# Reading an Interface One Mutation at a Time: A Minibinder Against an ABM Domain

The target is an ABM domain-containing protein from bacteria.

Target sequence: MILVTGSAIARQDSIDEVRRLSLEHVQRSRAEPGCISHAVHVDCENPLKFVFIEQWADRAALLAHFAVPASRGFARALQALVSEPTTLEVYDAARMTGL

Starting binder sequence: SNRLKFLYKIMREIADRNVSIEEAKEELEEAKEDGYTVEDFMEVMLLMIEEGVSSEAIKMLLEVILQIFEGEAYFYLQNIDDDDIELFFKYLNQ

Computed backbone of the complex, before any changes:
Amino acid sequence: MILVTGSAIARQDSIDEVRRLSLEHVQRSRAEPGCISHAVHVDCENPLKFVFIEQWADRAALLAHFAVPASRGFARALQALVSEPTTLEVYDAARMTGL
Amino acid sequence: SNRLKFLYKIMREIADRNVSIEEAKEELEEAKEDGYTVEDFMEVMLLMIEEGVSSEAIKMLLEVILQIFEGEAYFYLQNIDDDDIELFFKYLNQ
């Protein structure tokens, strides 16, 4: 299972647009083959910071997600709306069981 | 460019010899330690694709690059041209 975390720090004048685009992006992404979960959150200590948390079945599902035209369009649009470069971290992860 | 000539030679030899993923990873990790970036590797990959290097070799090299660079490779793929991502995705899913 692939765990992905990302962040986008919106400019003050871009909060509503970042929120709208982010919600559209995560809602669309949940229907993609191999998407286990895809959600966006606002940092309670920084209302400009949007945090993305994603789970993908495997590497192929994540790579297919990167190739979706609408997902690429979101990534490009987001670059114009943030005050610093977005972040992306990718982990090969397994859910601990029996706890 | 001359800076990429050595990386091209390494990657082309790996492709031509059809080595295991483990052997390719060892050789390419040395190139990463020598300061070649994920962008450098991917630029060489595009050149090798244009030269008609086999689909199997291209797929193997892409998989190794993803293992070596991890998050940096995924970030690169998120931000490249639409034509280039479609090309790499084709090889990875064959």

The structures and the outcomes below were all computed rather than measured: a model predicted each interface and scored it, so whether any of these designs really binds is unknown.

## 1. D82→E

The first variant carried a single mutation in the binder, D82→E, and it ranked worse than the starting design, which was the working design at this point. D82 sits in the binder's helix 6, where its negative charge formed salt bridges with two positively charged target residues, R72 and R76. Glutamate keeps that charge but is one carbon longer, and the model could no longer place the side chain with confidence. The extra length probably suited this spot less well. The working design stayed as it was.

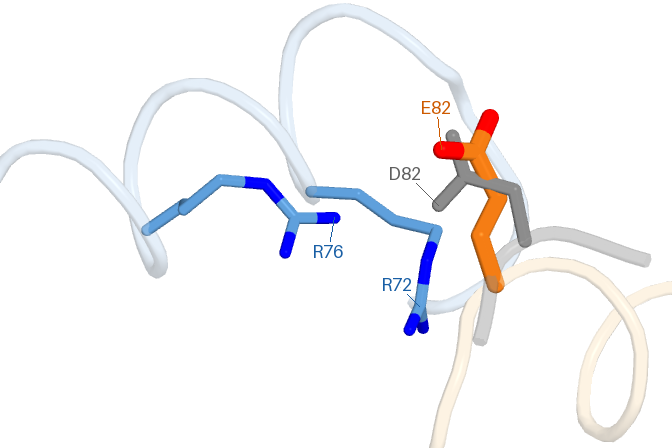
Close-up of D82→E near target residues R72 and R76, with the old side chain in gray, the new one in orange and the target in blue. Throughout, dashed lines are the polar contacts of just the one model drawn; the discussion ignores those that don't recur across predictions.

## 2. Y74→H

Next came Y74→H, in the binder's helix 5. Predicted affinity fell sharply. Y74 had been nestled among the target's R59, L62, L63, F66 and V90, a mostly greasy group with one arginine at its edge. The position of H74 was too uncertain for any contacts to be read. Histidine is also aromatic, but it is smaller and more polar than tyrosine, which likely made it a poorer match for so many hydrophobic neighbors. The mutation was dropped.

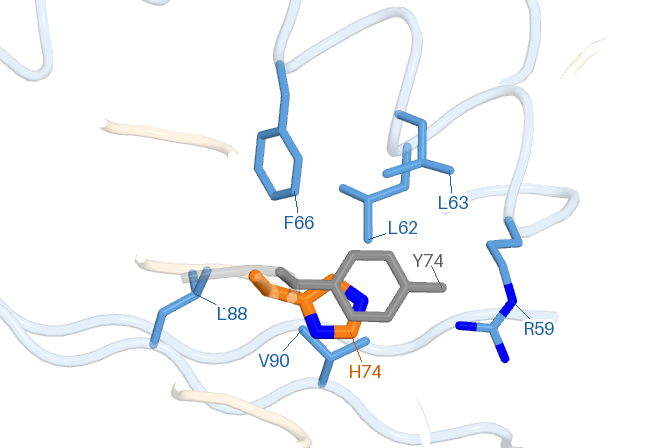
Close-up of Y74→H beside target residues R59, L62, L63, F66, L88 and V90.

## 3. Y74→M

The same binder position was then changed to methionine, Y74→M. This variant also ranked worse than the working design, though the drop was not described as a large one. The tyrosine's contacts with R59, L62, L63, F66 and V90 of the target were again replaced by a side chain with no reliable placement. Methionine is hydrophobic, so greasiness alone was apparently not enough; the missing aromatic ring may be what counted. Y74 was kept.

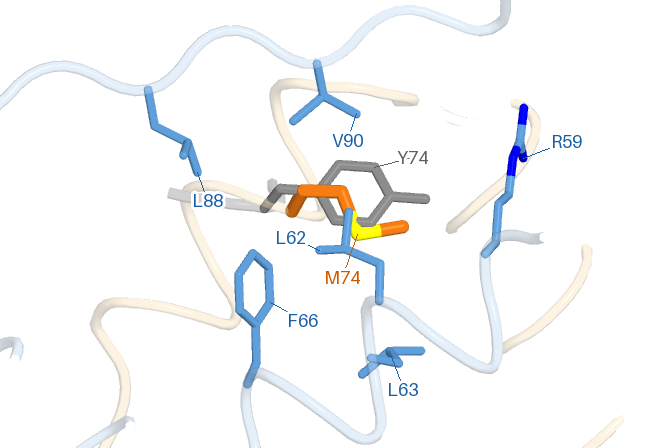
Close-up of Y74→M beside target residues R59, L62, L63, F66, L88 and V90.

## 4. L77→V + N79→S

Two mutations in the binder's helix 5 were made together here, L77→V and N79→S, and predicted affinity was lower. In the working design, the backbone of L77 formed a hydrogen bond to the target's R72, while N79 formed one to the target's Q79. Neither new residue could be positioned confidently. Serine is shorter than asparagine, so it may have reached Q79 less easily, but the pair does not show which mutation did the harm. Neither was carried forward.

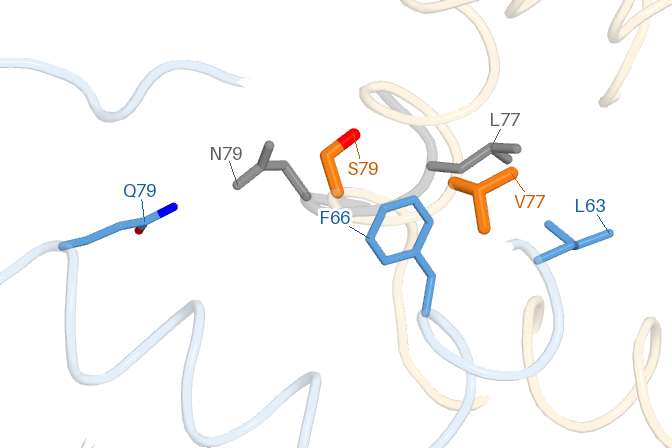
Close-up of L77→V + N79→S near target residues L63, F66 and Q79.

## 5. Y74→W + D82→W

This variant placed tryptophan at two binder positions, Y74→W in helix 5 and D82→W in helix 6. It ranked far worse than the working design. At stake were Y74's broad contact with R59, L62, L63, F66 and V90, and D82's salt bridges with R72 and R76, all on the target. Neither tryptophan had a dependable predicted position. One plausible cause is the loss of negative charge beside the two arginines, though the effects of the two mutations cannot be separated here. Both were set aside.

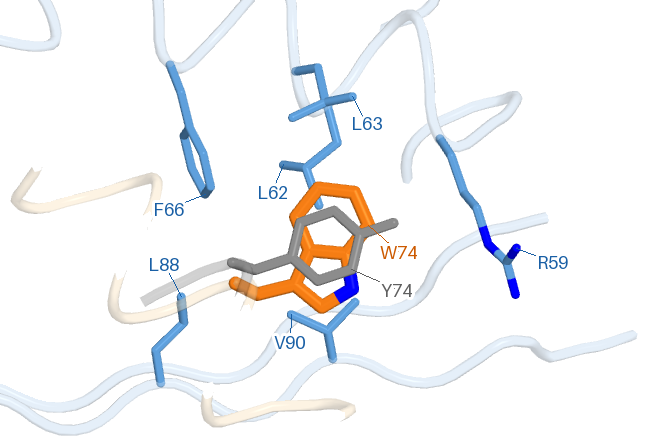
Close-up of Y74→W beside target residues R59, L62, L63, F66, L88 and V90.

## 6. I85→Y

I85→Y changed one residue in the binder's helix 6, and predicted affinity rose by a large margin. The original isoleucine touched the target's A67 and R72. The tyrosine kept both of those contacts, added F66, and used its side chain to form a hydrogen bond to the backbone of the target's L63. Elsewhere, the backbone of the binder's Q78 gained a hydrogen bond to R72. A larger aromatic side chain that also carries a polar hydroxyl probably had more to offer here than isoleucine. I85→Y became part of the working design.

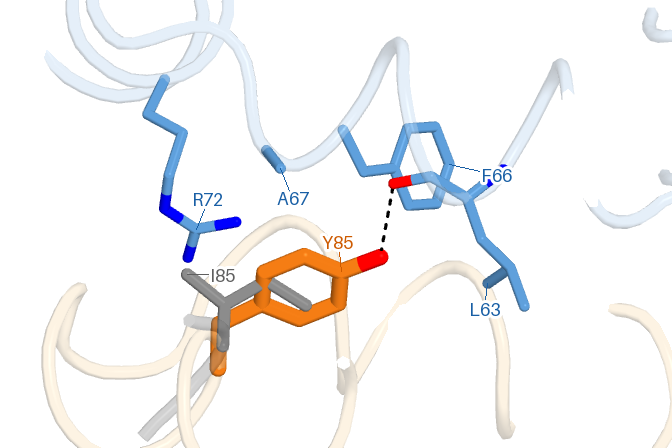
Close-up of I85→Y with target residues L63, F66, A67 and R72.

## 7. E63→S

Now built on the design with Y85, the next variant carried E63→S in the binder's helix 4. It ranked worse. E63 had formed a salt bridge with the target's R59, whereas S63 made only slight contact with that arginine. Serine is shorter and uncharged, so the lost attraction between opposite charges is a likely reason. The glutamate stayed.

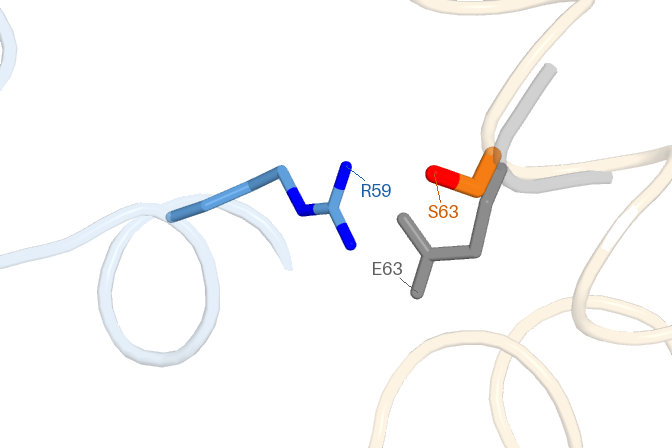
Close-up of E63→S next to target residue R59.

## 8. L66→Y

With L66→Y, also in the binder's helix 4, predicted affinity fell. The contacts were mixed: Y66 still rested against the target's R59, as L66 had, and the binder's Y74 gained a hydrogen bond to that same arginine. On the other side of the ledger, the backbone hydrogen bond from the binder's Q78 to the target's R72 disappeared. That loss may have contributed, but the contacts alone do not settle why the balance was unfavorable. L66 was retained.

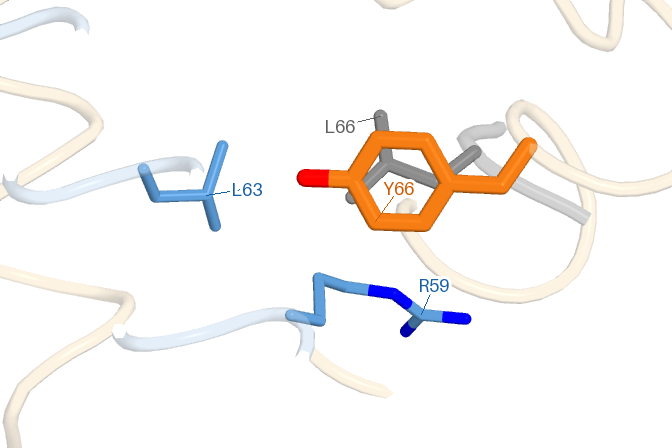
Close-up of L66→Y near target residues R59 and L63.

## 9. L77→V + Q78→I

Two neighboring residues in the binder's helix 5 changed together, L77→V and Q78→I, and the result was a much lower predicted affinity. Both original residues formed backbone hydrogen bonds to the target's R72, and Q78 also lay against the target's F66. In the variant, neither residue could be placed reliably. Isoleucine is hydrophobic and should not object to F66 on those grounds, so the contacts leave the size of the drop unexplained. The working design kept L77 and Q78.

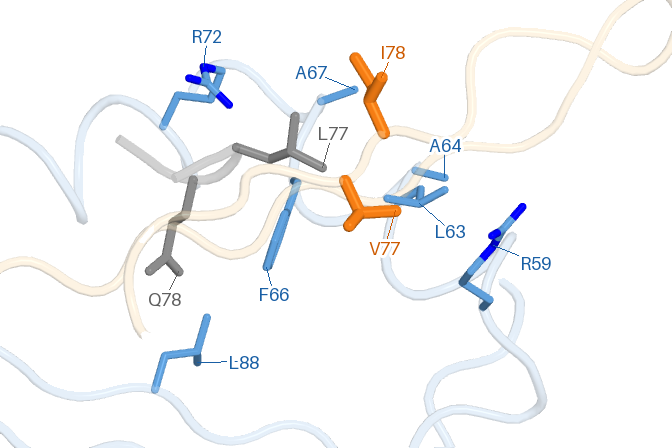
L77→V + Q78→I, laid onto the earlier design's pose, near target residues R59, L63, A64, F66, A67, R72 and L88.

## 10. E63→R + Y74→R

Here two binder residues became arginine: E63→R in helix 4 and Y74→R in helix 5. The variant ranked far worse. Before the change, E63 held a salt bridge with the target's R59, and Y74 covered R59, L62, L63, F66 and V90. Afterward, neither arginine had a trustworthy position. Both mutations brought positive charge toward a target residue that is itself positive, so repulsion is a reasonable suspect, although the share of each mutation is unknown. Neither was adopted.

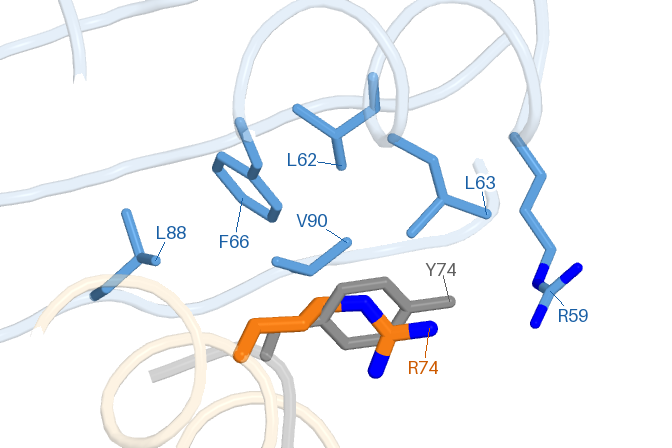
Close-up of Y74→R beside target residues R59, L62, L63, F66, L88 and V90.

## 11. Y74→D + F89→I

Y74→D in helix 5 was combined with F89→I in helix 6 of the binder. Predicted affinity dropped heavily. Y74 had its usual contacts with R59, L62, L63, F66 and V90, while F89 sat against the target's L63, A64 and A67. Neither replacement was placed with confidence. Aspartate could in principle attract R59, but it is small and charged, and most of its neighbors there would be hydrophobic. That probably hurt, though F89→I may have played a part too. Both original residues remained.

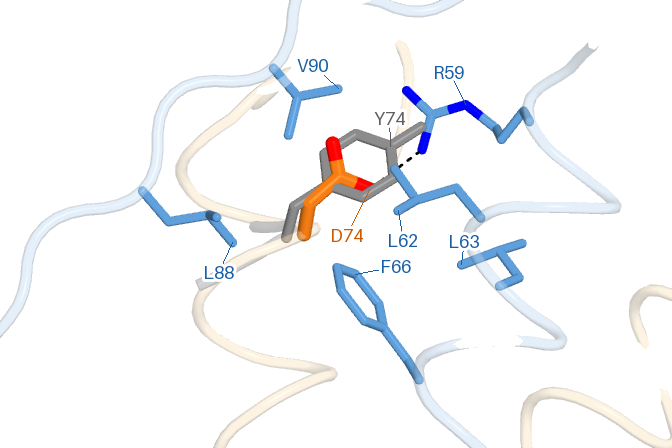
Close-up of Y74→D beside target residues R59, L62, L63, F66, L88 and V90.

## 12. D82→W

D82→W, tried earlier beside Y74→W, now stood alone in the binder's helix 6. It ranked far worse than the working design. The aspartate's salt bridges with the target's R72 and R76 gave way to a tryptophan whose position was uncertain. Tryptophan is bulky and has no charge to offer the two arginines, which likely explains much of the drop. This mutation was therefore damaging without a partner, and the earlier pair says little about tryptophan at position 74. D82 stayed.

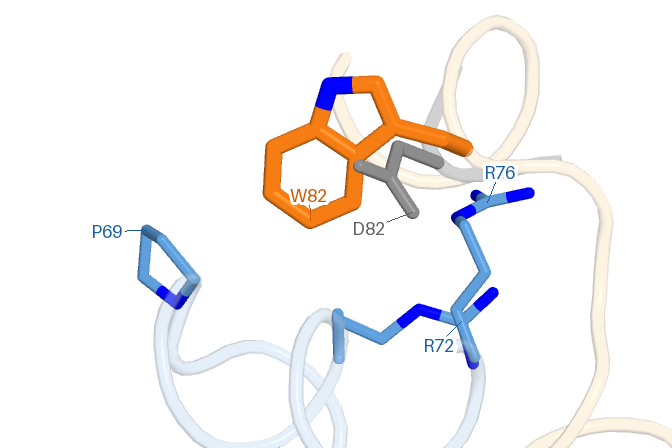
Close-up of D82→W near target residues P69, R72 and R76.

## 13. E63→D + Q78→L

This variant joined E63→D in the binder's helix 4 to Q78→L in helix 5, and it ranked better than the working design. D63 preserved the salt bridge with the target's R59. L78 kept its contact with F66 and its backbone hydrogen bond to R72, and it newly touched the target's A75. Swapping a polar side chain for a hydrophobic one beside F66 and A75 plausibly helped, but the two mutations were not tested apart. Both were carried forward, alongside Y85.

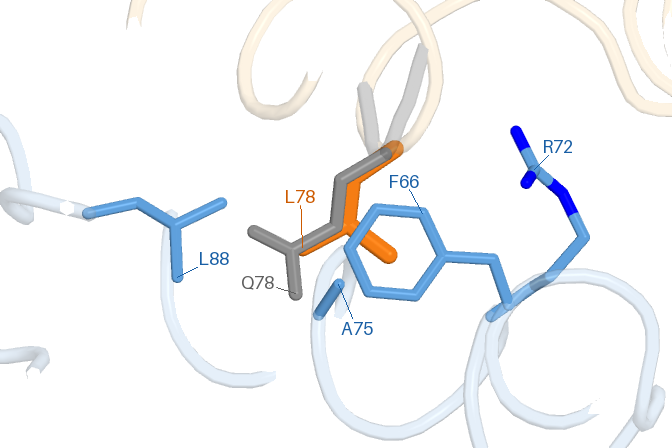
Close-up of Q78→L with target residues F66, R72, A75 and L88.

## 14. Q67→D

Q67→D, in the binder's helix 4, left predicted affinity essentially unchanged. Neither the glutamine nor the aspartate held a lasting contact with the target, which fits the flat result: a side chain away from the interface has little direct influence on it. The working design was not updated.

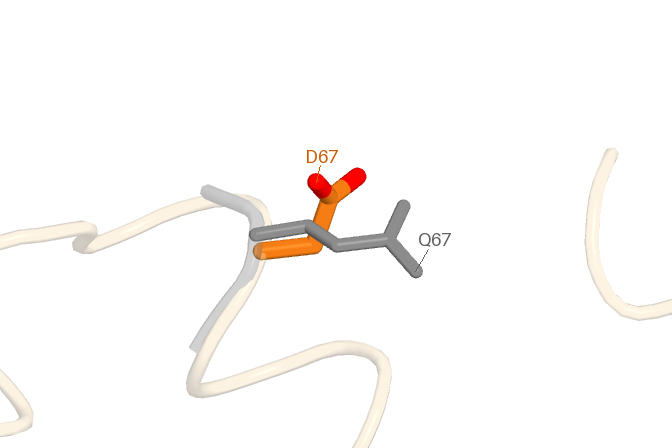
Close-up of Q67→D, with no target residue close enough to be drawn.

## 15. L77→V + D81→Y

L77→V returned, this time with D81→Y in the loop just before the binder's helix 6. Predicted affinity was far lower. L77 had supplied its backbone hydrogen bond to the target's R72, and D81 had only grazed that arginine. The model gave no reliable position for either new residue. Removing a negative charge near R72 may have been unhelpful, but the pairing hides how much each mutation cost. Both were left out.

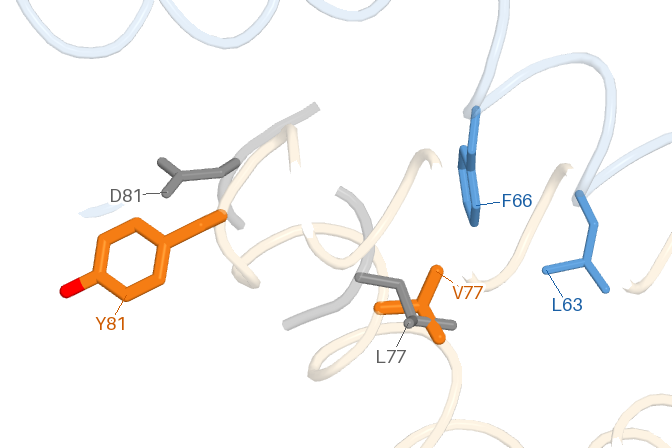
Close-up of L77→V + D81→Y near target residues L63 and F66.

## 16. Q67→D + N79→H

Q67→D appeared again, now with N79→H at the end of the binder's helix 5. The variant ranked better than the working design. Position 67 still had no stable contact with the target. At position 79, the asparagine's hydrogen bond to the target's Q79 was replaced by the histidine resting against that same residue. Since Q67→D had made no real difference by itself, N79→H is the likelier source of the gain, perhaps through its larger surface. Both mutations were accepted.

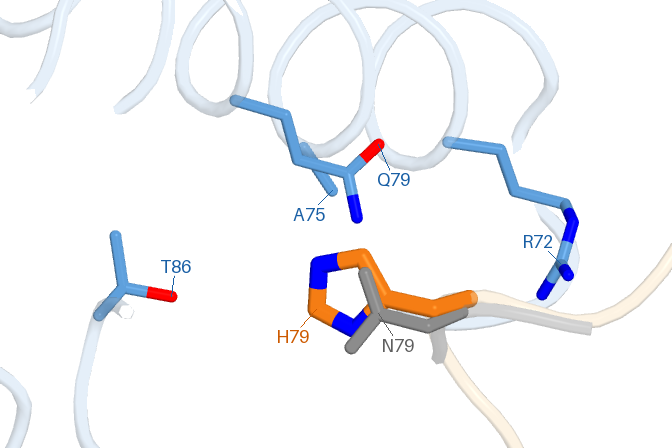
Close-up of N79→H with target residues R72, A75, Q79 and T86.

## The final design

The last variant was the best overall, and it ranked far better than the starting design. It carried five mutations: E63→D, Q67→D, Q78→L, N79→H and I85→Y. Its interface was predicted with confidence.

Final binder sequence: SNRLKFLYKIMREIADRNVSIEEAKEELEEAKEDGYTVEDFMEVMLLMIEEGVSSEAIKMLLDVILDIFEGEAYFYLLHIDDDDYELFFKYLNQ

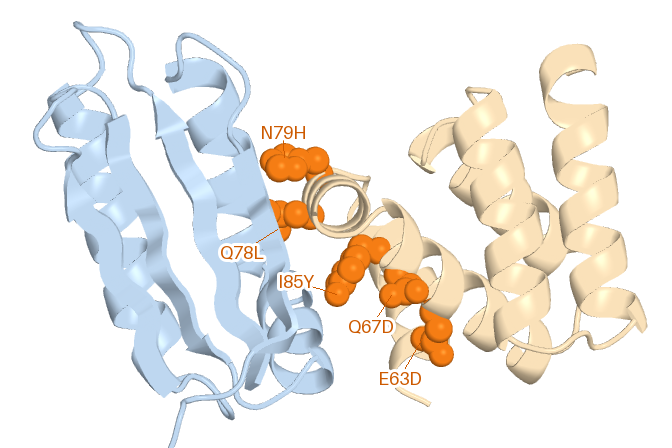
The whole final complex, with the target in pale blue, the binder in pale orange and the side chains that differ from the start as orange spheres.

## What this target wants from a binder

The predictions favor an aromatic anchor at binder position 74, set among the target's R59, L62, L63, F66 and V90. Tyrosine was the best residue tried: histidine and methionine each ranked worse alone, while tryptophan, arginine and aspartate failed only in pairs. Position 85 also favored tyrosine, which combined broad contact with a hydrogen bond to the backbone of L63.

The target's arginines call for negative charge, precisely placed. Aspartate at 82 served R72 and R76 better than glutamate or tryptophan did. At 63, an acid facing R59 outranked serine, and aspartate was at least compatible with a gain.

Leucine at 78 and histidine at 79 look favorable beside F66, A75 and Q79, though each arrived with a partner. Leucine was preferred to tyrosine at 66. Keeping leucine at 77 is prudent, but valine was never tested there alone. F89 touches L63, A64 and A67, and its one replacement came alongside a change at 74, so its importance is likely rather than shown.

The things to avoid are uncharged replacements at 63 and 82, and polar or non-aromatic ones at 74. The binder's K59, a positive charge close to the target's R59, was never varied and remains an open question.